Designing a minibinder for a DUF1236 domain-containing protein

The target is a DUF1236 domain-containing protein from Aurantimonadaceae.

Target sequence: MSRFGITWAAALAASLGFVTVSAQAKVNVVQFAASNPVANASLQNPPSLGASVPSSVNLQSIDGASNFGYFYYNGQPVIVDMRTRAIVKIGA

Starting binder sequence: SLDDKILAIIRNFVNRVMKTVDKYIKQGDPKKTRKFLKKNLITLKIYAVIVEIILKKRGGKDPSVKRLKNKIAALLGLRQLLVQQAGVSADDDD

Backbone model:
Amino acid sequence: MSRFGITWAAALAASLGFVTVSAQAKVNVVQFAASNPVANASLQNPPSLGASVPSSVNLQSIDGASNFGYFYYNGQPVIVDMRTRAIVKIGA
Amino acid sequence: SLDDKILAIIRNFVNRVMKTVDKYIKQGDPKKTRKFLKKNLITLKIYAVIVEIILKKRGGKDPSVKRLKNKIAALLGLRQLLVQQAGVSADDDD
């Protein structure tokens, strides 16, 4: 039995199991927003927890997590509850 | 007025909750934050209804009541976000 054949099979199985399990679970809203930057929004006041988002700010949607959207401010993602437009998290 | 006394009670509670949440976020402890918000979830939902009723009685334009409404909404939304990111059911979060 060739040593190379066994080595390659074990490496492939480990790689596939590692990657596919992580990708299946759930959309990580904060990670998605951090990985998909958009142009910074203009706001009169810095975003804060509990502040509402003006209707003039376009919120980006997140596939697989439609309850949440985001925008960018000063290079940071800002997570928003899409039903209420309330800011729920700032930054990654 | 009675509504003002009710708002003061709700505002004090919400401020205490926000202080504790801010502490846990600064500690980098999303599990503690999530469980603390679960413990207060029913109260926050009840207060959200009461605050909305009072806001409507005031024509939807009272800025301080609107700010209180938005603070409660953010706490509820934050808990929902943390549940979603942890991969737990909202009902199973012990």
């Amino acid at each position: 039995m060739s040593r190379f054949g066994i080595t390659w099979a074990a490496a492939l199985a480990a790689s596939l199991g590692f990657v596919t399990v992580s990708a299946q679970a759930k959309v990580n809203v904060v990670q998605f927003a951090a990985s998909n930057p958009v142009a910074n929004a203009s706001l009169q006041n810095p975003p804060s927890l509990g502040a509402s988002v003006p209707s003039s700010v376009n919120l980006q949607s997140i596939d697989g997590a439609s309850n949440f959207g985001y925008f960018y401010y000063n290079g940071q993602p800002v997570i928003v509850d899409m039903r209420t437009r309330a800011i729920v998290k700032i930054g990654a | 007025s009675l509504d003002d006394k009710i708002l003061a009670i709700i505002r004090n509670f919400v401020n205490r909750v926000m202080k504790t949440v801010d502490k846990y976020i600064k500690q980098g402890d999303p599990k503690k934050t999530r469980k603390f918000l679960k413990k207060n979830l029913i109260t926050l939902k009840i207060y959200a209804v009461i605050v909305e009723i009072i806001l409507k009685k005031r024509g939807g334009k009272d800025p301080s009541v609107k700010r209180l409404k938005n603070k409660i909404a953010a706490l509820l939304g934050l808990r929902q976000l943390l549940v979603q990111q942890a991969g737990v059911s909202a009902d199973d979060d012990d």

All structures and binding outcomes here are computed predictions, not measurements.

Q: Is complex formation favoured or disfavoured by swapping Q to L at position 85 of the binder?

A: Disfavoured, the prediction says. Q85, in the binder's third helix, hydrogen-bonds to the target's N28 and rests against its V30. Leucine has no amide to offer, and the mutant cannot be placed on the target with confidence, which suggests that a polar side chain suits this spot. We keep the starting design.

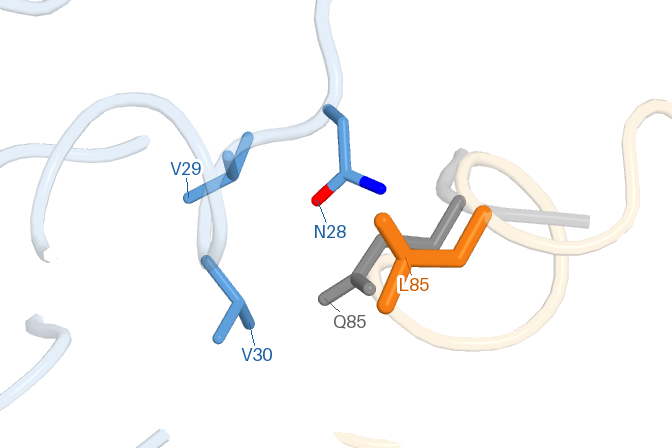
Q to L at position 85, with the old side chain in gray, the new one in orange, and target residues N28, V29 and V30 in blue. These views use one predicted model apiece and draw its polar contacts as dashes; the text goes by what most predictions agree on, which may be fewer bonds.

Q: Does L to Y at position 81 bring about stronger binding than that of the best design so far?

A: No, predicted binding weakens. L81, also in the third helix, nestles among the target's V29, F68, I79 and K89. With tyrosine no reliable pose emerges, perhaps because a large ring with a polar tip fits this mostly hydrophobic patch poorly.

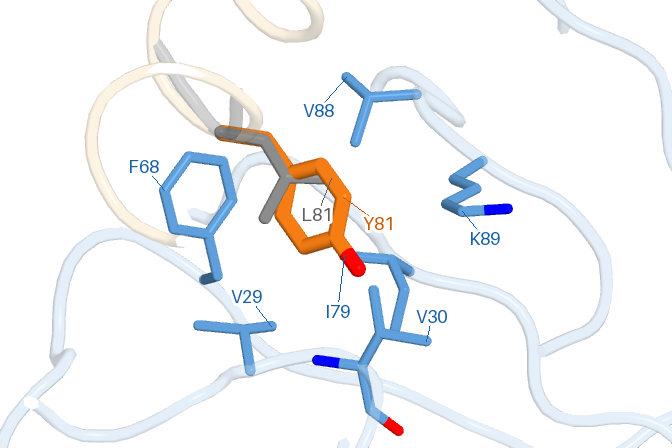
L to Y at position 81, laid onto the earlier pose, with target residues including V29, F68, I79 and K89.

Q: Does binding survive L to A at position 81 intact?

A: No, it is predicted to weaken. The placement is again uncertain. Alanine's lone methyl group probably falls short of the target's V29, F68 and I79, so it buries little of the greasy surface that leucine covers.

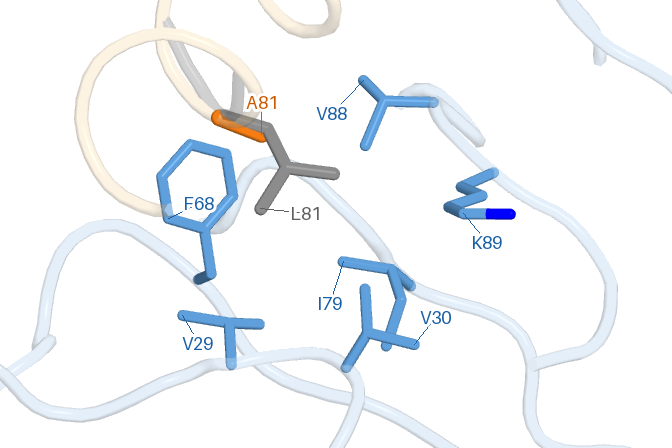
L to A at position 81, overlaid on the earlier pose near target residues V29, F68, I79 and K89.

Q: With K to A at position 71, does the mutant still hold onto the target as well as before?

A: No, it is expected to hold on less well. K71, in the third helix, only grazes the target's G50, yet the alanine mutant has no dependable pose. So faint a contact does not explain the loss.

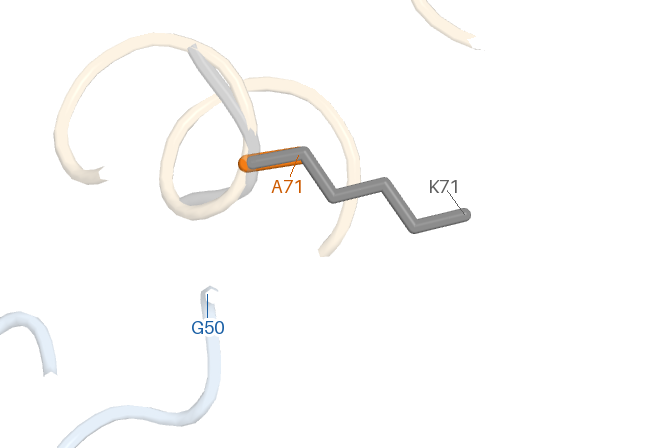
K to A at position 71, set on the earlier pose beside target residue G50.

Q: Would you say A to L at position 74 is a gain or a loss for binding?

A: Seemingly a gain, as modelled. A74, in the third helix, touches the target's L49, and leucine keeps that contact while reaching its V88 too. The pose shifts: binder N70 meets target G50, binder Q84 meets target F68, and binder A73 leaves target T84. Covering more hydrophobic surface plausibly helps in this setting. We carry L74 forward.

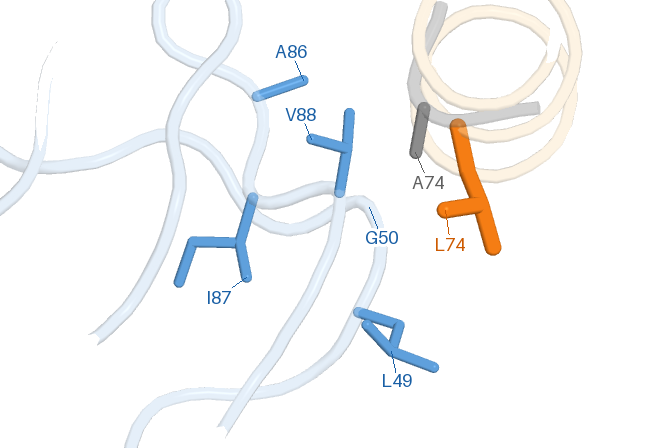
A to L at position 74, with target residues including L49, G50 and V88.

Q: How's binding affected by L to D at position 78 together with G to P at position 87?

A: Very negatively, by prediction. Binder L78, in the third helix, brushes target V88, while G87, in the following loop, brushes target K26. The double mutant finds no convincing placement. A charge beside a hydrophobic surface could be costly, as could a loop stiffened by proline, but we cannot separate the two.

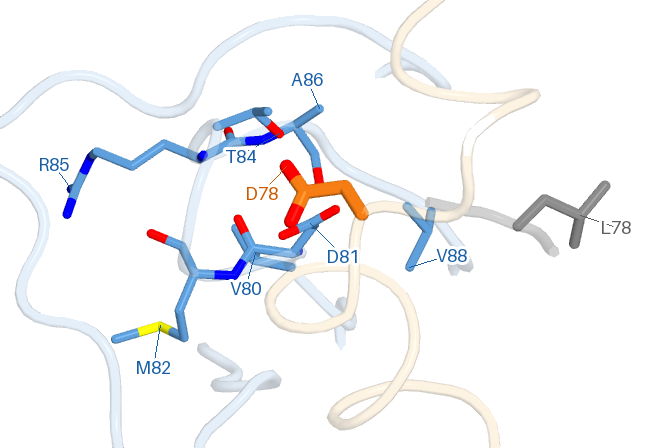
L to D at position 78, laid onto the earlier pose, with target residues including D81, T84, A86 and V88.

Q: Is complex formation favoured or disfavoured by Q to R at position 84 plus V to E at position 88?

A: Strongly disfavoured, as computed. Q84, in the third helix, hydrogen-bonds to the backbone of target V27 and lies against target V29 and F68. The binder's own V88, in the loop, has no lasting contact. After both swaps the pose is unresolved. Long, charged arginine may not fit where glutamine does, though the glutamate could share the blame.

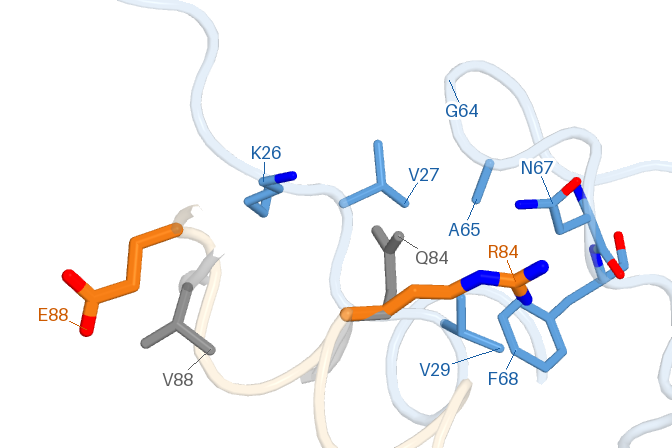
Q to R at position 84 and V to E at position 88, overlaid on the earlier pose near target residues K26, V27, V29 and F68.

Q: Does L to V at position 81 give stronger binding than the best design so far?

A: No, predicted binding weakens greatly. Here L81 sits against the target's V29, F68 and K89, and the valine mutant cannot be positioned reliably. Valine is hydrophobic but shorter, and may lack the reach needed as this particular design lies on the target.

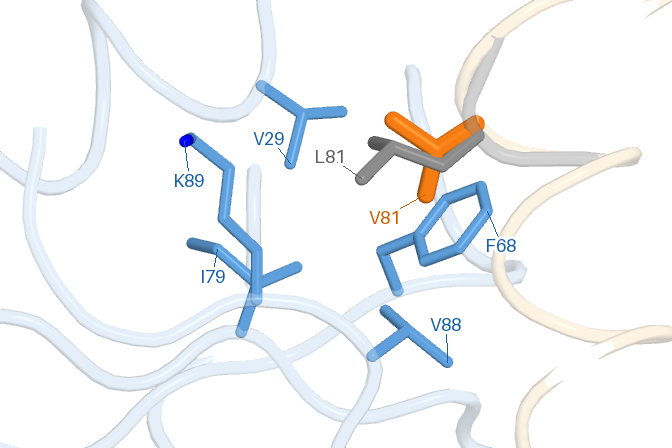
L to V at position 81, set on the earlier pose among target residues V29, F68, I79, V88 and K89.

Q: Does binding survive L to A at position 81 intact, now that the binder has L74?

A: No, it weakens sharply in the prediction. Leucine's contacts with target V29, F68 and K89 give way to an uncertain pose. The extra packing at position 74 apparently cannot make up for so small a side chain here.

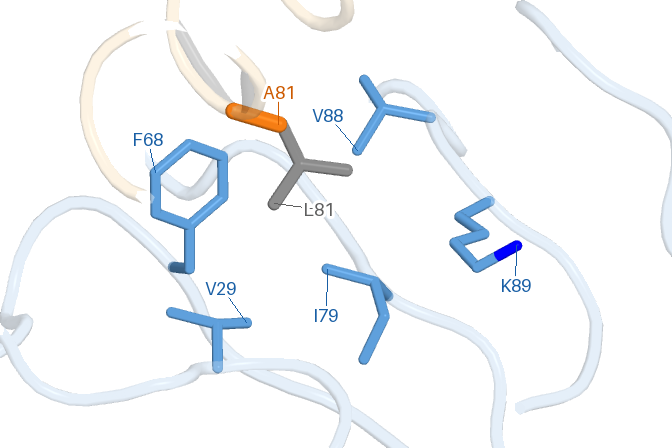
L to A at position 81, laid onto the earlier pose near target residues V29, F68 and K89.

Q: With G to D at position 87, does the mutant still hold on as well as before?

A: Yes, about as well, by prediction. Glycine's glancing touch on target K26 goes, and aspartate finds no regular partner. Binder Q85 also loses its hydrogen bond to target N28, so that bond seems dispensable here. With no clear gain, we keep G87.

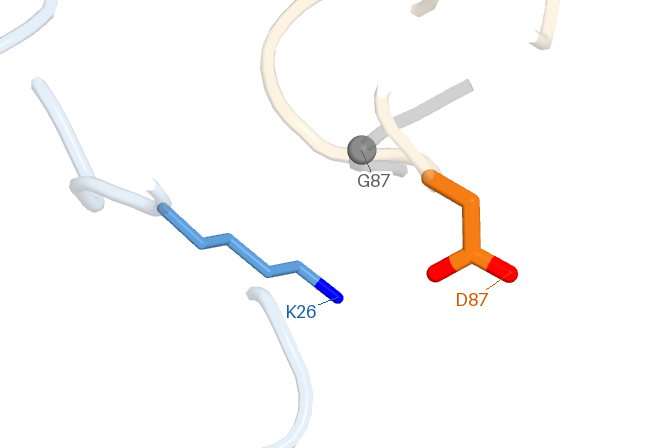
G to D at position 87 beside target residue K26, with the old binder laid onto the new pose.

Q: In your view, is Q to D at position 84 a gain or a loss?

A: Seemingly a loss in predicted binding. Aspartate stays against target F68 and hydrogen-bonds to target N67, but gives up the V27 backbone bond and the V29 contact. Elsewhere binder Q80 gains contact with F68, and binder Q85 loses its bond to target N28. The shorter, charged side chain may be a poorer neighbour for this hydrophobic patch.

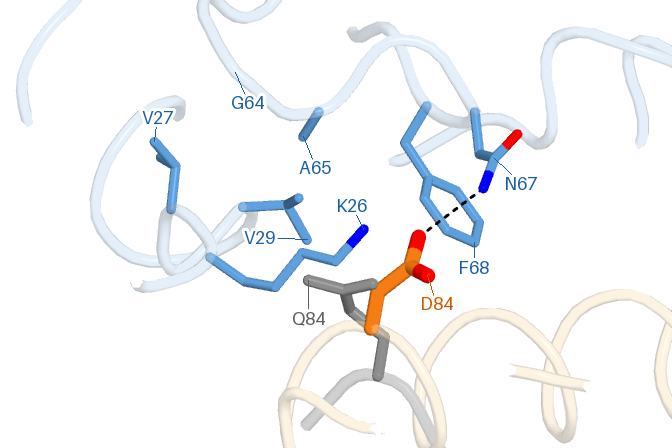
Q to D at position 84, with target residues including V27, V29, N67 and F68.

Q: How's binding affected by K to R at position 69?

A: Positively, the prediction says. Neither lysine nor arginine makes a persistent target contact from this third-helix position in this comparison. The pose shifts, but the contacts offer no explanation for the gain. R69 joins L74 in the best design so far.

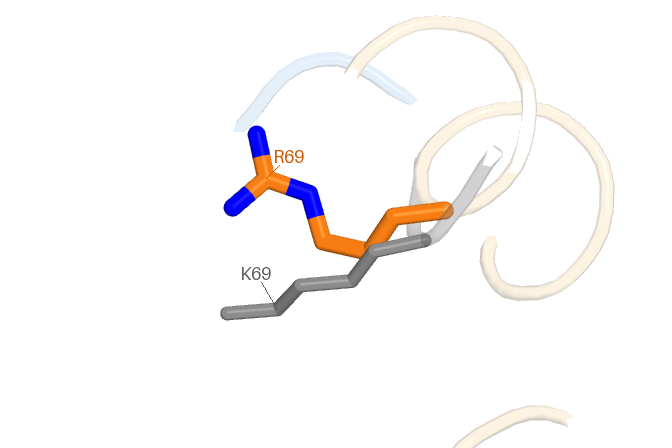
K to R at position 69, with no target residue near enough to draw.

Q: Is complex formation favoured or disfavoured by P to D at position 30 together with L to V at position 81?

A: Strongly favoured, as modelled. Binder position 30, in the second helix, has no regular target contact before or after. V81 keeps the target's V29 and F68 but lets go of its K89. The pose shifts, bringing binder L78 and L82 against K89 and binder Q85 against target V30, while binder N70 leaves target G50.

Recall that the same valine alone is a large predicted loss in the design with K69 and P30. Perhaps D30, R69 or both allow a seating that suits a shorter side chain, but neither new swap can take the credit alone. We carry both forward.

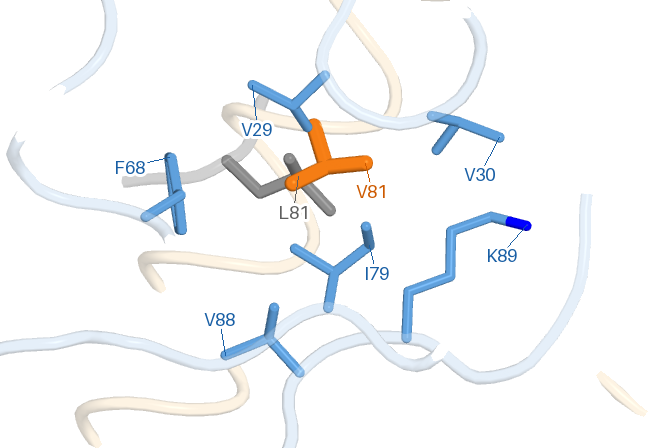
L to V at position 81, with target residues including V29, V30, F68 and K89.

Q: Does Q to L at position 85 bring about stronger binding in this new background?

A: No, predicted binding becomes much weaker. Q85 here leans on target V30 without a hydrogen bond to N28, yet leucine again leaves the pose in doubt. That bond therefore cannot be the whole story. Glutamine's polarity or shape may be what matters in both backgrounds.

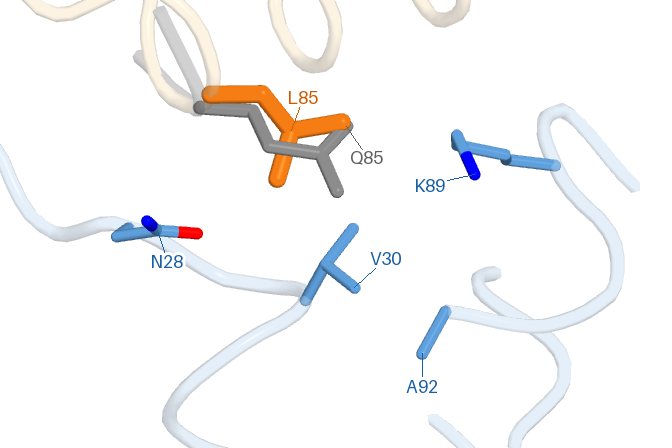
Q to L at position 85, overlaid on the earlier pose with target residues N28, V30, K89 and A92.

Q: Does binding survive L to A at position 74 intact?

A: Yes, and it is predicted to improve. L74 touches the target's L49, G50 and V88, whereas alanine keeps only L49. However, binder M18, in the first helix, and L78 now close onto L49 too. Lost from the previous design are a contact between binder A73 and target T84 and a hydrogen bond from binder Q80 to target N67.

This reverses a swap that helps in the starting design, so the preferred size seems to depend on the rest of the binder. Here a small residue may let its neighbours approach. We adopt A74.

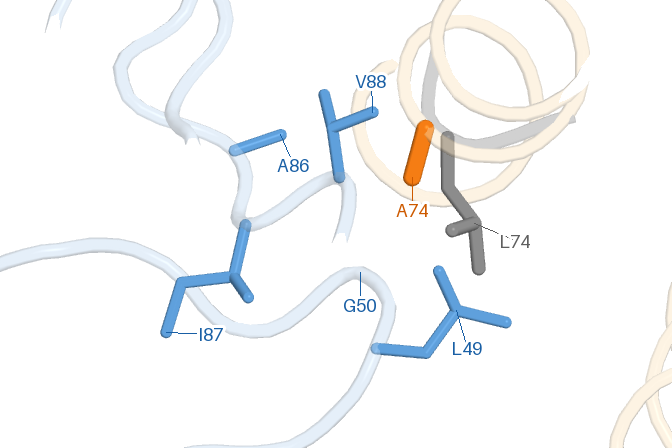
L to A at position 74, with target residues including L49, G50 and V88.

Q: With L to F at position 78, does the mutant hold onto the target as well as before?

A: No, it is expected to hold on less well. Phenylalanine keeps leucine's contacts with target L49 and K89 and adds target V88. But farther along the helix, binder L82, Q84 and Q85 part from target K89, V27 and N28, respectively. The bulky ring may prop that end of the helix away, so we keep L78.

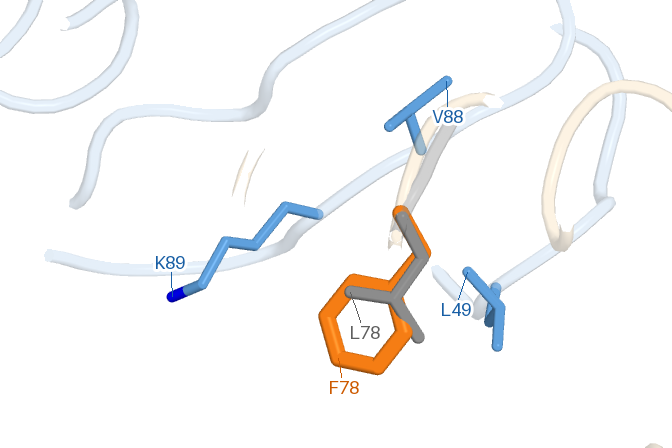
L to F at position 78 among target residues L49, V88 and K89, with the old binder laid onto the new pose.

Q: Would you call E to F at position 52, with R to G at position 69, a gain or a loss?

A: Seemingly a loss, as computed. E52, in the binder's second helix, forms a salt bridge with target R83. Binder R69 by now rests on target T84, though close to the like charge of R83. Neither replacement holds a target contact, the pose shifts, and binder Q85 leaves target N28. Losing the salt bridge may outweigh any relief from repulsion, and glycine may loosen the helix, but the effects are not separated. Neither swap is kept.

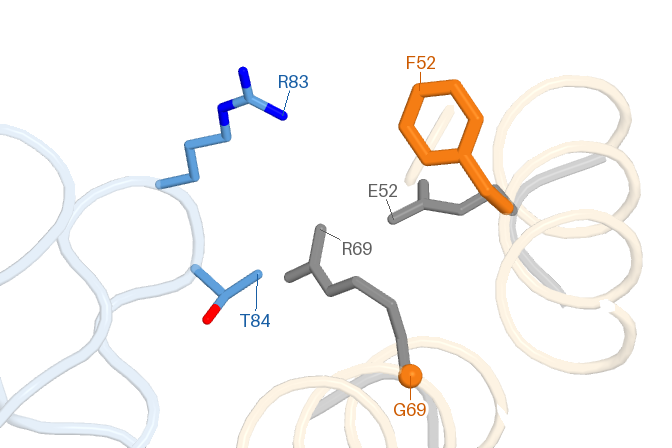
E to F at position 52 and R to G at position 69, with target residues R83 and T84.

The best design overall is the mutant that returns position 74 to alanine. It differs from the start by P to D at position 30, K to R at position 69 and L to V at position 81. Its predicted binding is far better than the start's, and its interface is modelled with confidence.

Final binder sequence: SLDDKILAIIRNFVNRVMKTVDKYIKQGDDKKTRKFLKKNLITLKIYAVIVEIILKKRGGKDPSVKRLRNKIAALLGLRQVLVQQAGVSADDDD

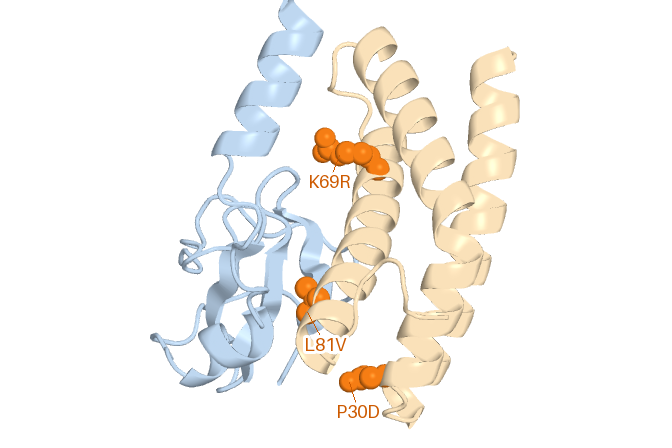
The whole final complex, with the target in pale blue, the binder in pale orange, and side chains that differ from the start as orange spheres.

What, then, does this target want from a binder? The predictions favour an interface carried by the third helix, with modestly sized hydrophobic side chains at its centre. Binder position 81 covers target V29 and F68, using valine in the design with D30 and R69, and leucine in those with P30 and K69. Binder A74, L78 and M18 gather around target L49, while L78 and L82 lie against target K89. Sizes at positions 74 and 81 need judging afresh whenever the pose moves.

Around that centre, the favoured design is polar. Binder Q80 meets target F68, Q84 meets V27, and Q85 meets N28 and V30. Binder R69 and N70 rest on target T84 and A86, and binder E52 pairs with target R83.

The predictions argue against alanine or tyrosine at binder position 81, leucine at 85, aspartate at 84, phenylalanine at 78 and alanine at 71. They also disfavour D78 with P87, R84 with E88, and F52 with G69, though these are judged only as pairs.